We started from a nanobody that sat against a barstar family protein from Nocardioides, held there by both its binding loops and its framework. The structures were all modeled, so every effect on binding here is a prediction rather than a measurement.

The target was: MSGLAALLAGHTPPGVYQWHNAAPAADVQHAVEHAGWTFRYLDGWTLEDQESFLKSAAACLDADPPSDVESLADCLGGLEVGDHGMVLLWDGWSPLCRQDEGTFRKAVEVFRRRATASEGGPLAVVLRGEGPEIDLEELPIKH

The starting binder was: QVQLQESGGGLVQAGGSLRLSCAASGNIDDLDHMGWYRQAPGKEREFVAAINEDGKTSYADSVKGRFTISRDNAKNTVYLQMNSLKPEDTAVYYCASRPLDYWGQGTQVTVSS

The predicted pose of the binder on its target:
Amino acid sequence: MSGLAALLAGHTPPGVYQWHNAAPAADVQHAVEHAGWTFRYLDGWTLEDQESFLKSAAACLDADPPSDVESLADCLGGLEVGDHGMVLLWDGWSPLCRQDEGTFRKAVEVFRRRATASEGGPLAVVLRGEGPEIDLEELPIKH
Amino acid sequence: QVQLQESGGGLVQAGGSLRLSCAASGNIDDLDHMGWYRQAPGKEREFVAAINEDGKTSYADSVKGRFTISRDNAKNTVYLQMNSLKPEDTAVYYCASRPLDYWGQGTQVTVSS
């Protein structure tokens, strides 16, 4: 969990990252919450289209499902994550990426816009699992 | 609260087949979907297959077309049918479930050439 530790210590800016780590999500949740961050989990291994993705993403954010990916930004804009921030772990991003690349790319853009916004508090979205090559930075390790 | 028990591993020659089982017990109403992962010696654990409560499935590219995940809701059991096995499939296979990361103890699969 070295990249996660650096994020939780405040060495990694808010953003959308990929992460090649095999720790059980329950262990990730424990580490995130122990550091005082909010944890949300999106299991995407069977999410292949916009409707199923939006339903699950909204559910993990305790929101009503929006009608499109752009409206997911409204769910994210309403988040209040406090001074520490939120980690959203997205396991299994590749089914959506393979089957509905347009929705996947829009979702990453929406997450990135919220993560870099000046309001609402820090958000890190972490994509984990095998899949096609994607233009996302690996969760950095800090020395 | 959920217990998972894998079975069905063993030694098989390349080209052979095995069927793994994962029996779930405890508070199974909290499960959303179940999956199989594997870990070979010296490698990180990797995704193999998943099935959700509606029967939708997903597979890693390395196993697609050879492995089939299925479920028997009456038995609260998920299966992994592994056909056309290769030495590269040698690993400990783990069953896992949501919403919490419940994991079984693992079952060894060894594919000899």
């Amino acid at each position: 969990m070295s990249g996660l530790a650096a994020l939780l210590a405040g060495h990694t800016p808010p953003g959308v990252y990929q992460w090649h780590n095999a720790a059980p999500a329950a262990d990730v949740q424990h580490a995130v919450e122990h550091a005082g961050w909010t944890f949300r989990y999106l299991d995407g291994w069977t999410l292949e289209d916009q409707e199923s993705f939006l339903k699950s993403a909204a559910a993990c954010l305790d929101a009503d499902p929006p009608s499109d990916v752009e409206s997911l930004a409204d769910c994210l804009g309403g988040l209040e994550v406090g001074d520490h921030g939120m980690v959203l772990l997205w396991d299994g991003w590749s089914p959506l990426c393979r089957q509905d690349e347009g929705t996947f790319r829009k979702a990453v853009e929406v997450f990135r816009r919220r993560a870099t916004a000046s309001e609402g508090g820090p958000l890190a979205v972490v994509l984990r699992g095998e899949g096609p090559e994607i233009d996302l930075e690996e969760l950095p390790i800090k020395h | 609260q959920v217990q998972l028990q894998e079975s069905g591993g063993g030694l098989v020659q390349a080209g052979g087949s095995l069927r793994l089982s994962c029996a779930a017990s405890g508070n199974i109403d909290d499960l959303d979907h179940m999956g199989w992962y594997r870990q070979a010696p010296g490698k990180e654990r990797e995704f193999v297959a998943a099935i959700n409560e509606d029967g939708k499935t997903s597979y890693a590219d390395s196993v697609k077309g050879r492995f089939t995940i299925s479920r028997d809701n009456a038995k609260n059991t998920v299966y992994l049918q592994m056909n056309s096995l290769k030495p590269e499939d040698t690993a400990v296979y783990y069953c896992a479930s949501r919403p919490l990361d419940y994991w079984g103890q693992g079952t060894q699969v060894t594919v000899s050439s």

Residues were numbered straight along each chain, not by an antibody scheme. In the binder's first loop, CDR1, His33 lay against target Asp43 and hydrogen-bonded to it. In CDR2, Asn52 rested on target Thr46, and Ser58 hydrogen-bonded to the backbone of target Trp45. From the framework, Phe47 packed against that tryptophan, while Asp61 formed a salt bridge with target Arg98 but also lay near the like charge of target Glu130.

After the substitution of proline 99 to phenylalanine, the binder was predicted to bind far more loosely than the starting design. This CDR3 proline had only grazed target Tyr41, and the variant could not be placed reliably on the target. Proline restricts the backbone, so it may have been holding the loop in shape.

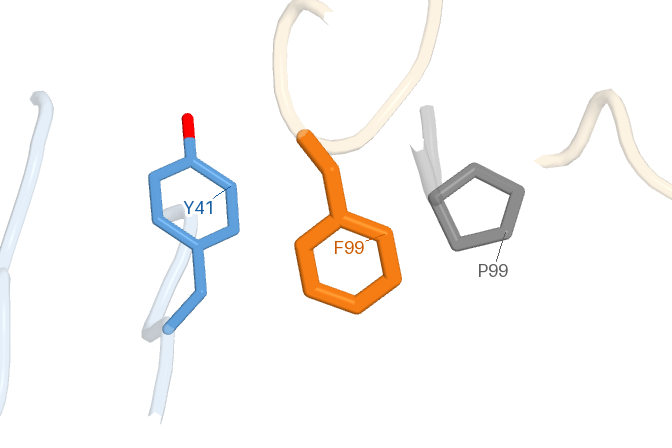
Proline 99 to phenylalanine is overlaid on the earlier pose beside target Tyr41, with the old side chain gray, the new one orange and the target blue. Only one of the repeated predictions is pictured each time, with dashes for its possible hydrogen bonds; the description keeps to bonds found in a majority of the models.

In our computational screen, lysine 56 to arginine was predicted to weaken binding greatly. The CDR2 lysine had just brushed target Thr46. Arginine kept the positive charge, yet no dependable binding position emerged, and so faint a contact did not explain why.

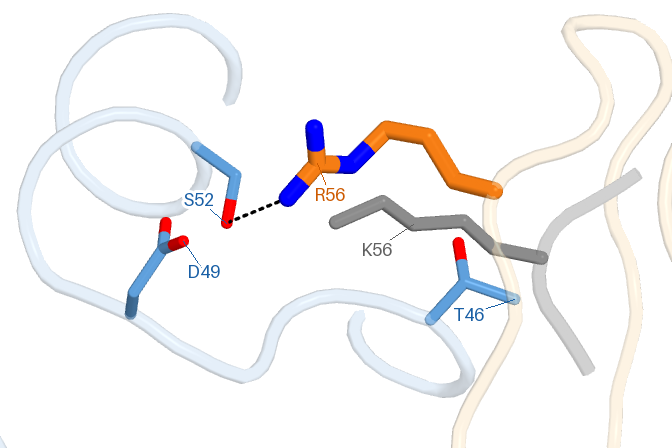
Lysine 56 to arginine is shown with target Thr46, Asp49 and Ser52.

Predicted binding with serine 58 to leucine worsened sharply. Leucine had no hydroxyl to bond with the backbone of target Trp45, and the modeled complex became uncertain. Its larger, greasy side chain may have needed more room than this part of the target's loop allowed.

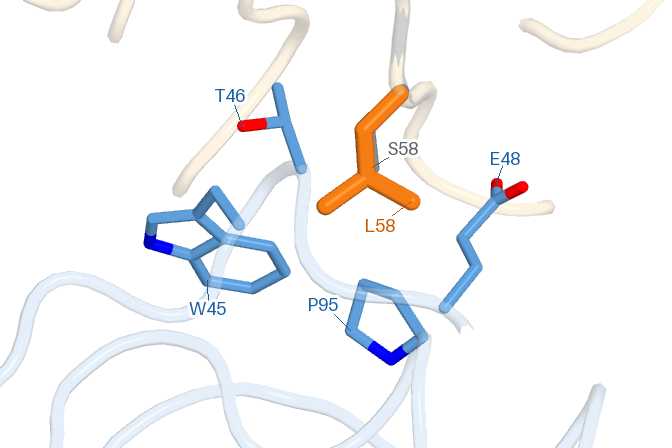
Serine 58 to leucine is overlaid on the earlier pose, with target Trp45, Thr46, Glu48 and Pro95.

After aspartate 101 to glycine, the binder was expected to hold on much more weakly than the starting design. This CDR3 aspartate had made no lasting contact with the target, yet the variant lacked a convincing fit. Removing a charge and freeing the backbone may have acted indirectly, through the shape of the loop.

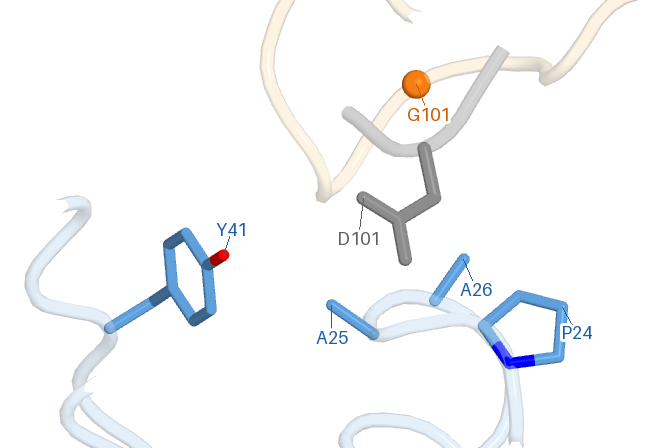
Aspartate 101 to glycine is shown with target Pro24, Ala25, Ala26 and Tyr41.

Our screen predicted that serine 58 to valine would weaken binding severely. Valine is smaller than leucine, but it branches right beside the backbone and likewise could not supply serine's hydrogen bond to target Trp45. Crowding was again plausible, although there was no trustworthy arrangement in which to check it.

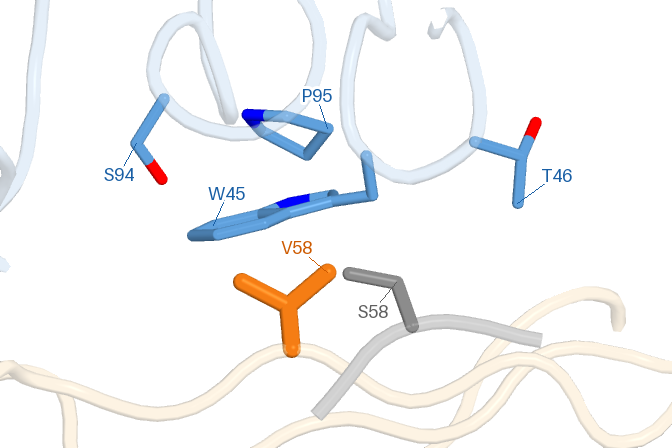
Serine 58 to valine is shown with target Trp45, Thr46, Ser94 and Pro95.

Computed binding with isoleucine 51 to leucine fell steeply. This CDR2 residue had scarcely reached target Thr46, and the substitution merely moved a branch along a hydrophobic side chain. The binder's placement nevertheless became doubtful, for reasons the contacts did not reveal.

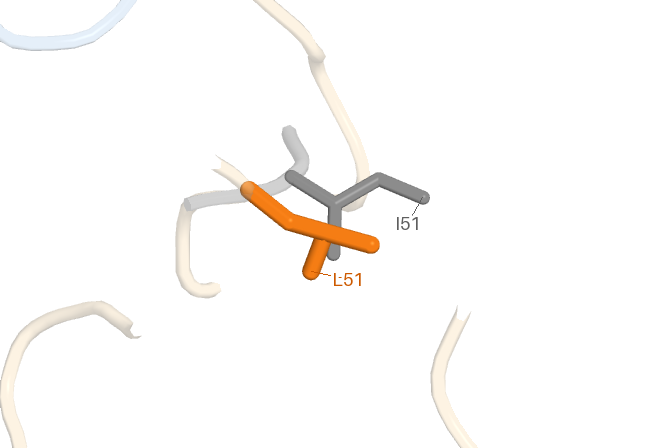
Isoleucine 51 to leucine is shown with no target residue near enough to draw.

After the binder's arginine 98 to valine, the predicted grip was far looser. This CDR3 arginine had no steady partner on the target in the starting design, and the variant found no clear seat. A short, neutral side chain may have altered the loop or removed a longer-range electrostatic attraction.

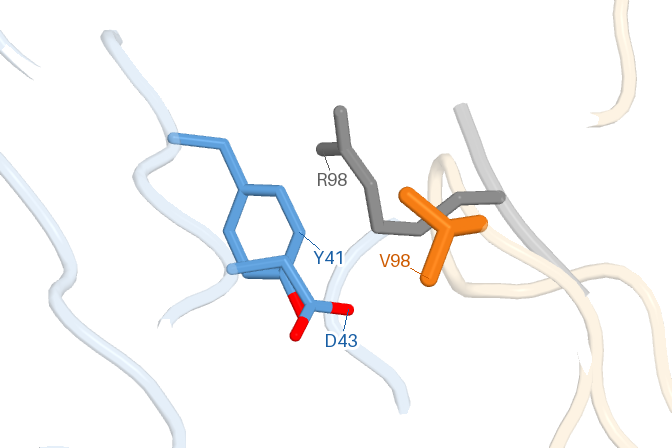
Binder arginine 98 to valine is overlaid on the earlier pose, with target Tyr41 and Asp43.

In the screen, alanine 50 to phenylalanine was predicted to weaken binding a great deal. The small CDR2 methyl group had lightly touched target Trp45 and Thr46. An aromatic ring probably did not fit that space, which would explain why no reliable complex emerged.

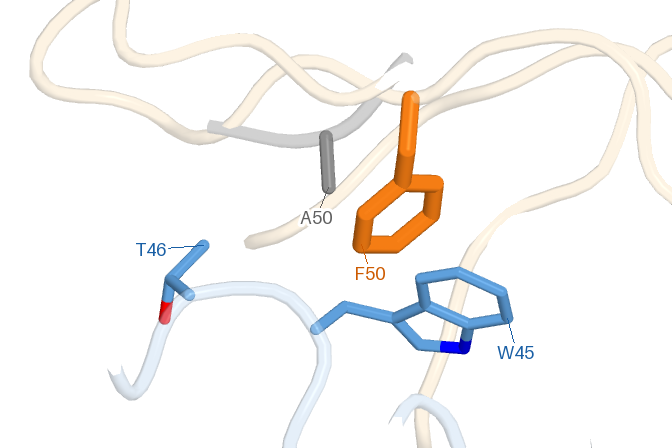
Alanine 50 to phenylalanine is shown with target Trp45 and Thr46.

Modeled binding with threonine 57 to isoleucine became much worse. The CDR2 threonine had made glancing contact with target Glu48, while the variant's position was too uncertain to assign contacts. Trading a hydroxyl for hydrocarbon may have suited those polar surroundings poorly.

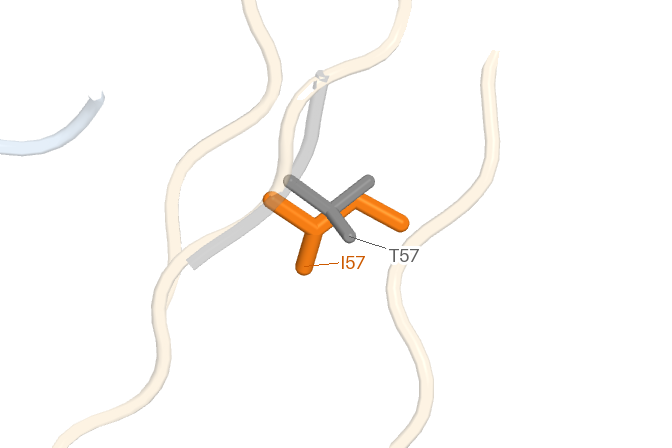
Threonine 57 to isoleucine is shown with no target residue within drawing range.

After aspartate 101 to threonine, the binder was predicted to attach far less tightly. Threonine kept some polarity but, like glycine, dropped the charge and left the docking unsettled. With no steady target contact to lose, the interface offered no direct explanation.

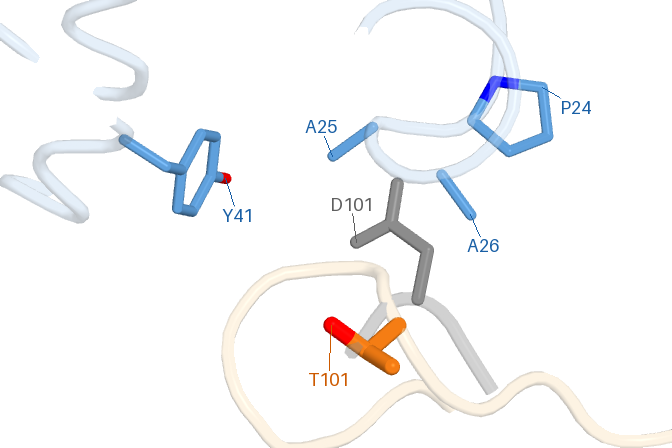
Aspartate 101 to threonine is shown with target Pro24, Ala25, Ala26 and Tyr41.

Our calculations predicted that asparagine 52 to arginine would weaken binding drastically. The compact, neutral amide had rested against target Thr46, and a long, charged side chain probably could not reproduce that fit. The variant had no well-defined position on the target, and the starting design remained the best design so far.

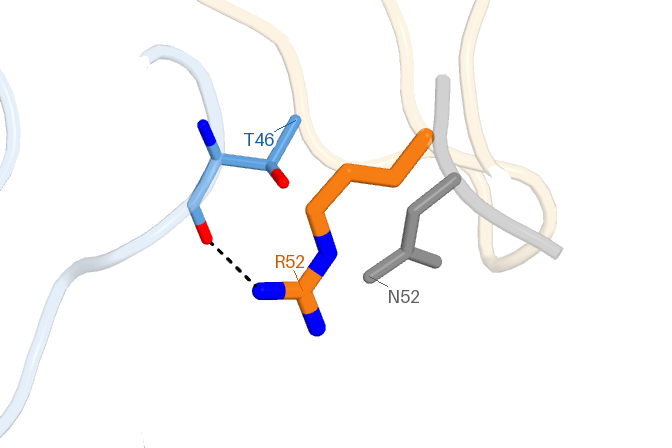
Asparagine 52 to arginine is shown with target Thr46.

Predicted binding with serine 58 to glycine improved. The hydrogen bond to the backbone of target Trp45 disappeared, and glycine only skimmed target Trp45 and Thr46. That bond was therefore dispensable. Taken with leucine and valine, the result suggested that size mattered most here, and that removing the side chain let the binder settle more comfortably against the target's loop. This variant became the best design so far, and Gly58 was carried forward.

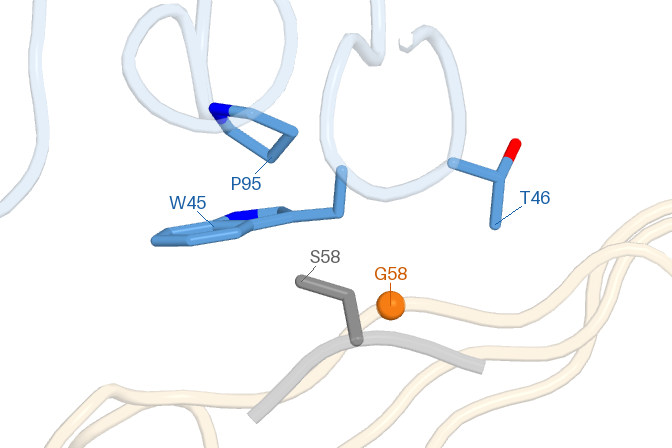
Serine 58 to glycine is shown with target Trp45, Thr46 and Pro95.

After lysine 56 to arginine, now on the Gly58 design, the binder was expected to bind more loosely. Where lysine had brushed target Thr46, arginine formed a salt bridge with target Asp49. Pairing charges means shedding water and restraining flexible side chains, and those costs may have outweighed the attraction. Lysine stayed.

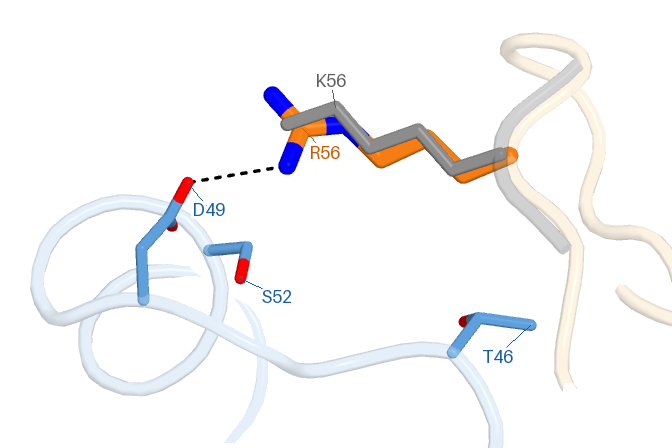
Lysine 56 to arginine in the Gly58 design is shown with target Thr46, Asp49 and Ser52.

In our computational screen, aspartate 101 to glycine was predicted to strengthen the Gly58 design's binding greatly. In that design, the aspartate had pressed against target Ala26, in a helix, and hydrogen-bonded to its backbone. Glycine made no steady target contact, but its neighbor, binder Leu100, gained packing against Ala26. Removing the charged side chain may have let CDR3 bring a hydrophobic group onto a hydrophobic spot.

The same substitution had been strongly unfavorable with Ser58 present, so its predicted benefit depended on Gly58, perhaps because that glycine changed how the binder sat. The variant with both glycines became the best design so far.

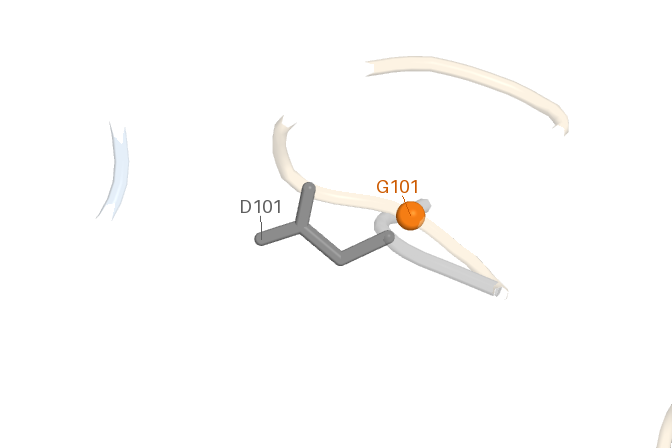
Aspartate 101 to glycine is shown with the previous binder overlaid on the new pose and no target residue near enough to draw.

Computed binding with isoleucine 51 to glutamate held about level with that design. Both side chains made only marginal contact with target Thr46, and the new charge found no partner on the target. The contacts did not explain why glutamate was tolerated when leucine had not been, though the two were tried in different backgrounds. Isoleucine stayed.

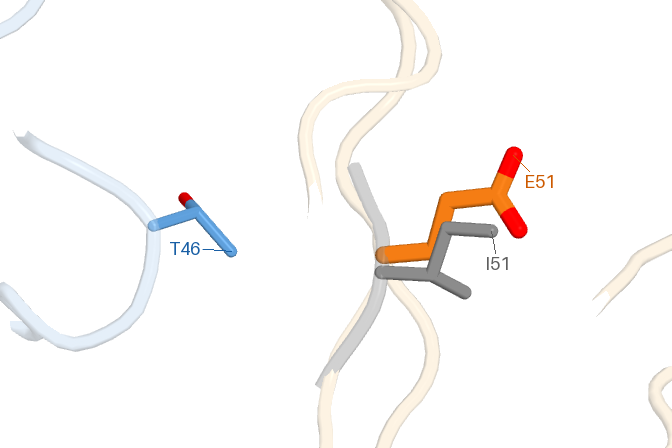
Isoleucine 51 to glutamate is shown with target Thr46.

The best design overall thus carried serine 58 to glycine and aspartate 101 to glycine. It was predicted to bind far better than the starting design, and its interface was modeled with confidence.

Its sequence was: QVQLQESGGGLVQAGGSLRLSCAASGNIDDLDHMGWYRQAPGKEREFVAAINEDGKTGYADSVKGRFTISRDNAKNTVYLQMNSLKPEDTAVYYCASRPLGYWGQGTQVTVSS

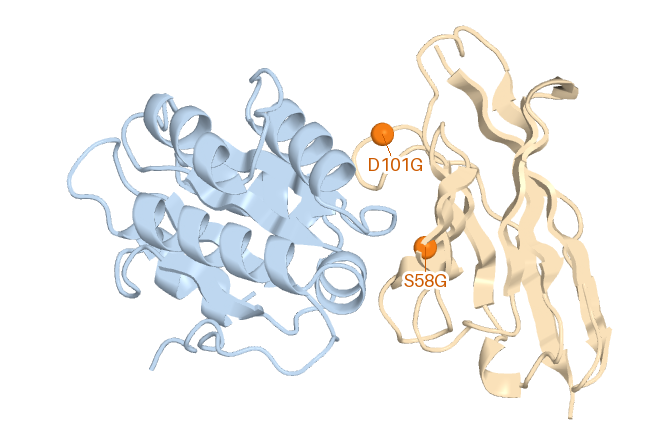
The whole final complex is shown with the target pale blue, the binder pale orange and the substituted positions 58 and 101 as orange spheres.

So what did this target want from a binder? The predictions favored hydrophobic packing supported by salt bridges. In CDR3, Pro99 lay on target Tyr41, and Leu100 covered target Ala25, Ala26 and Tyr41. Along the target's loops, the binder's aromatic Phe47 met Trp45, its compact Asn52 met Thr46, and its Glu44 rested on Ala22. Binder Arg98, initially without a steady partner, paired with target Asp43. Binder Asp61 paired with the target's own Arg98, although binder Lys64 left a like charge close by.

The predictions disfavored added bulk at binder positions 50, 52 and 58, arginine at 56 even when it made a salt bridge, and the replacements tried for the binder's Arg98 and Pro99. They favored glycine at 58 and, only alongside it, glycine at 101, apparently because leaving those positions bare let other side chains fit the target.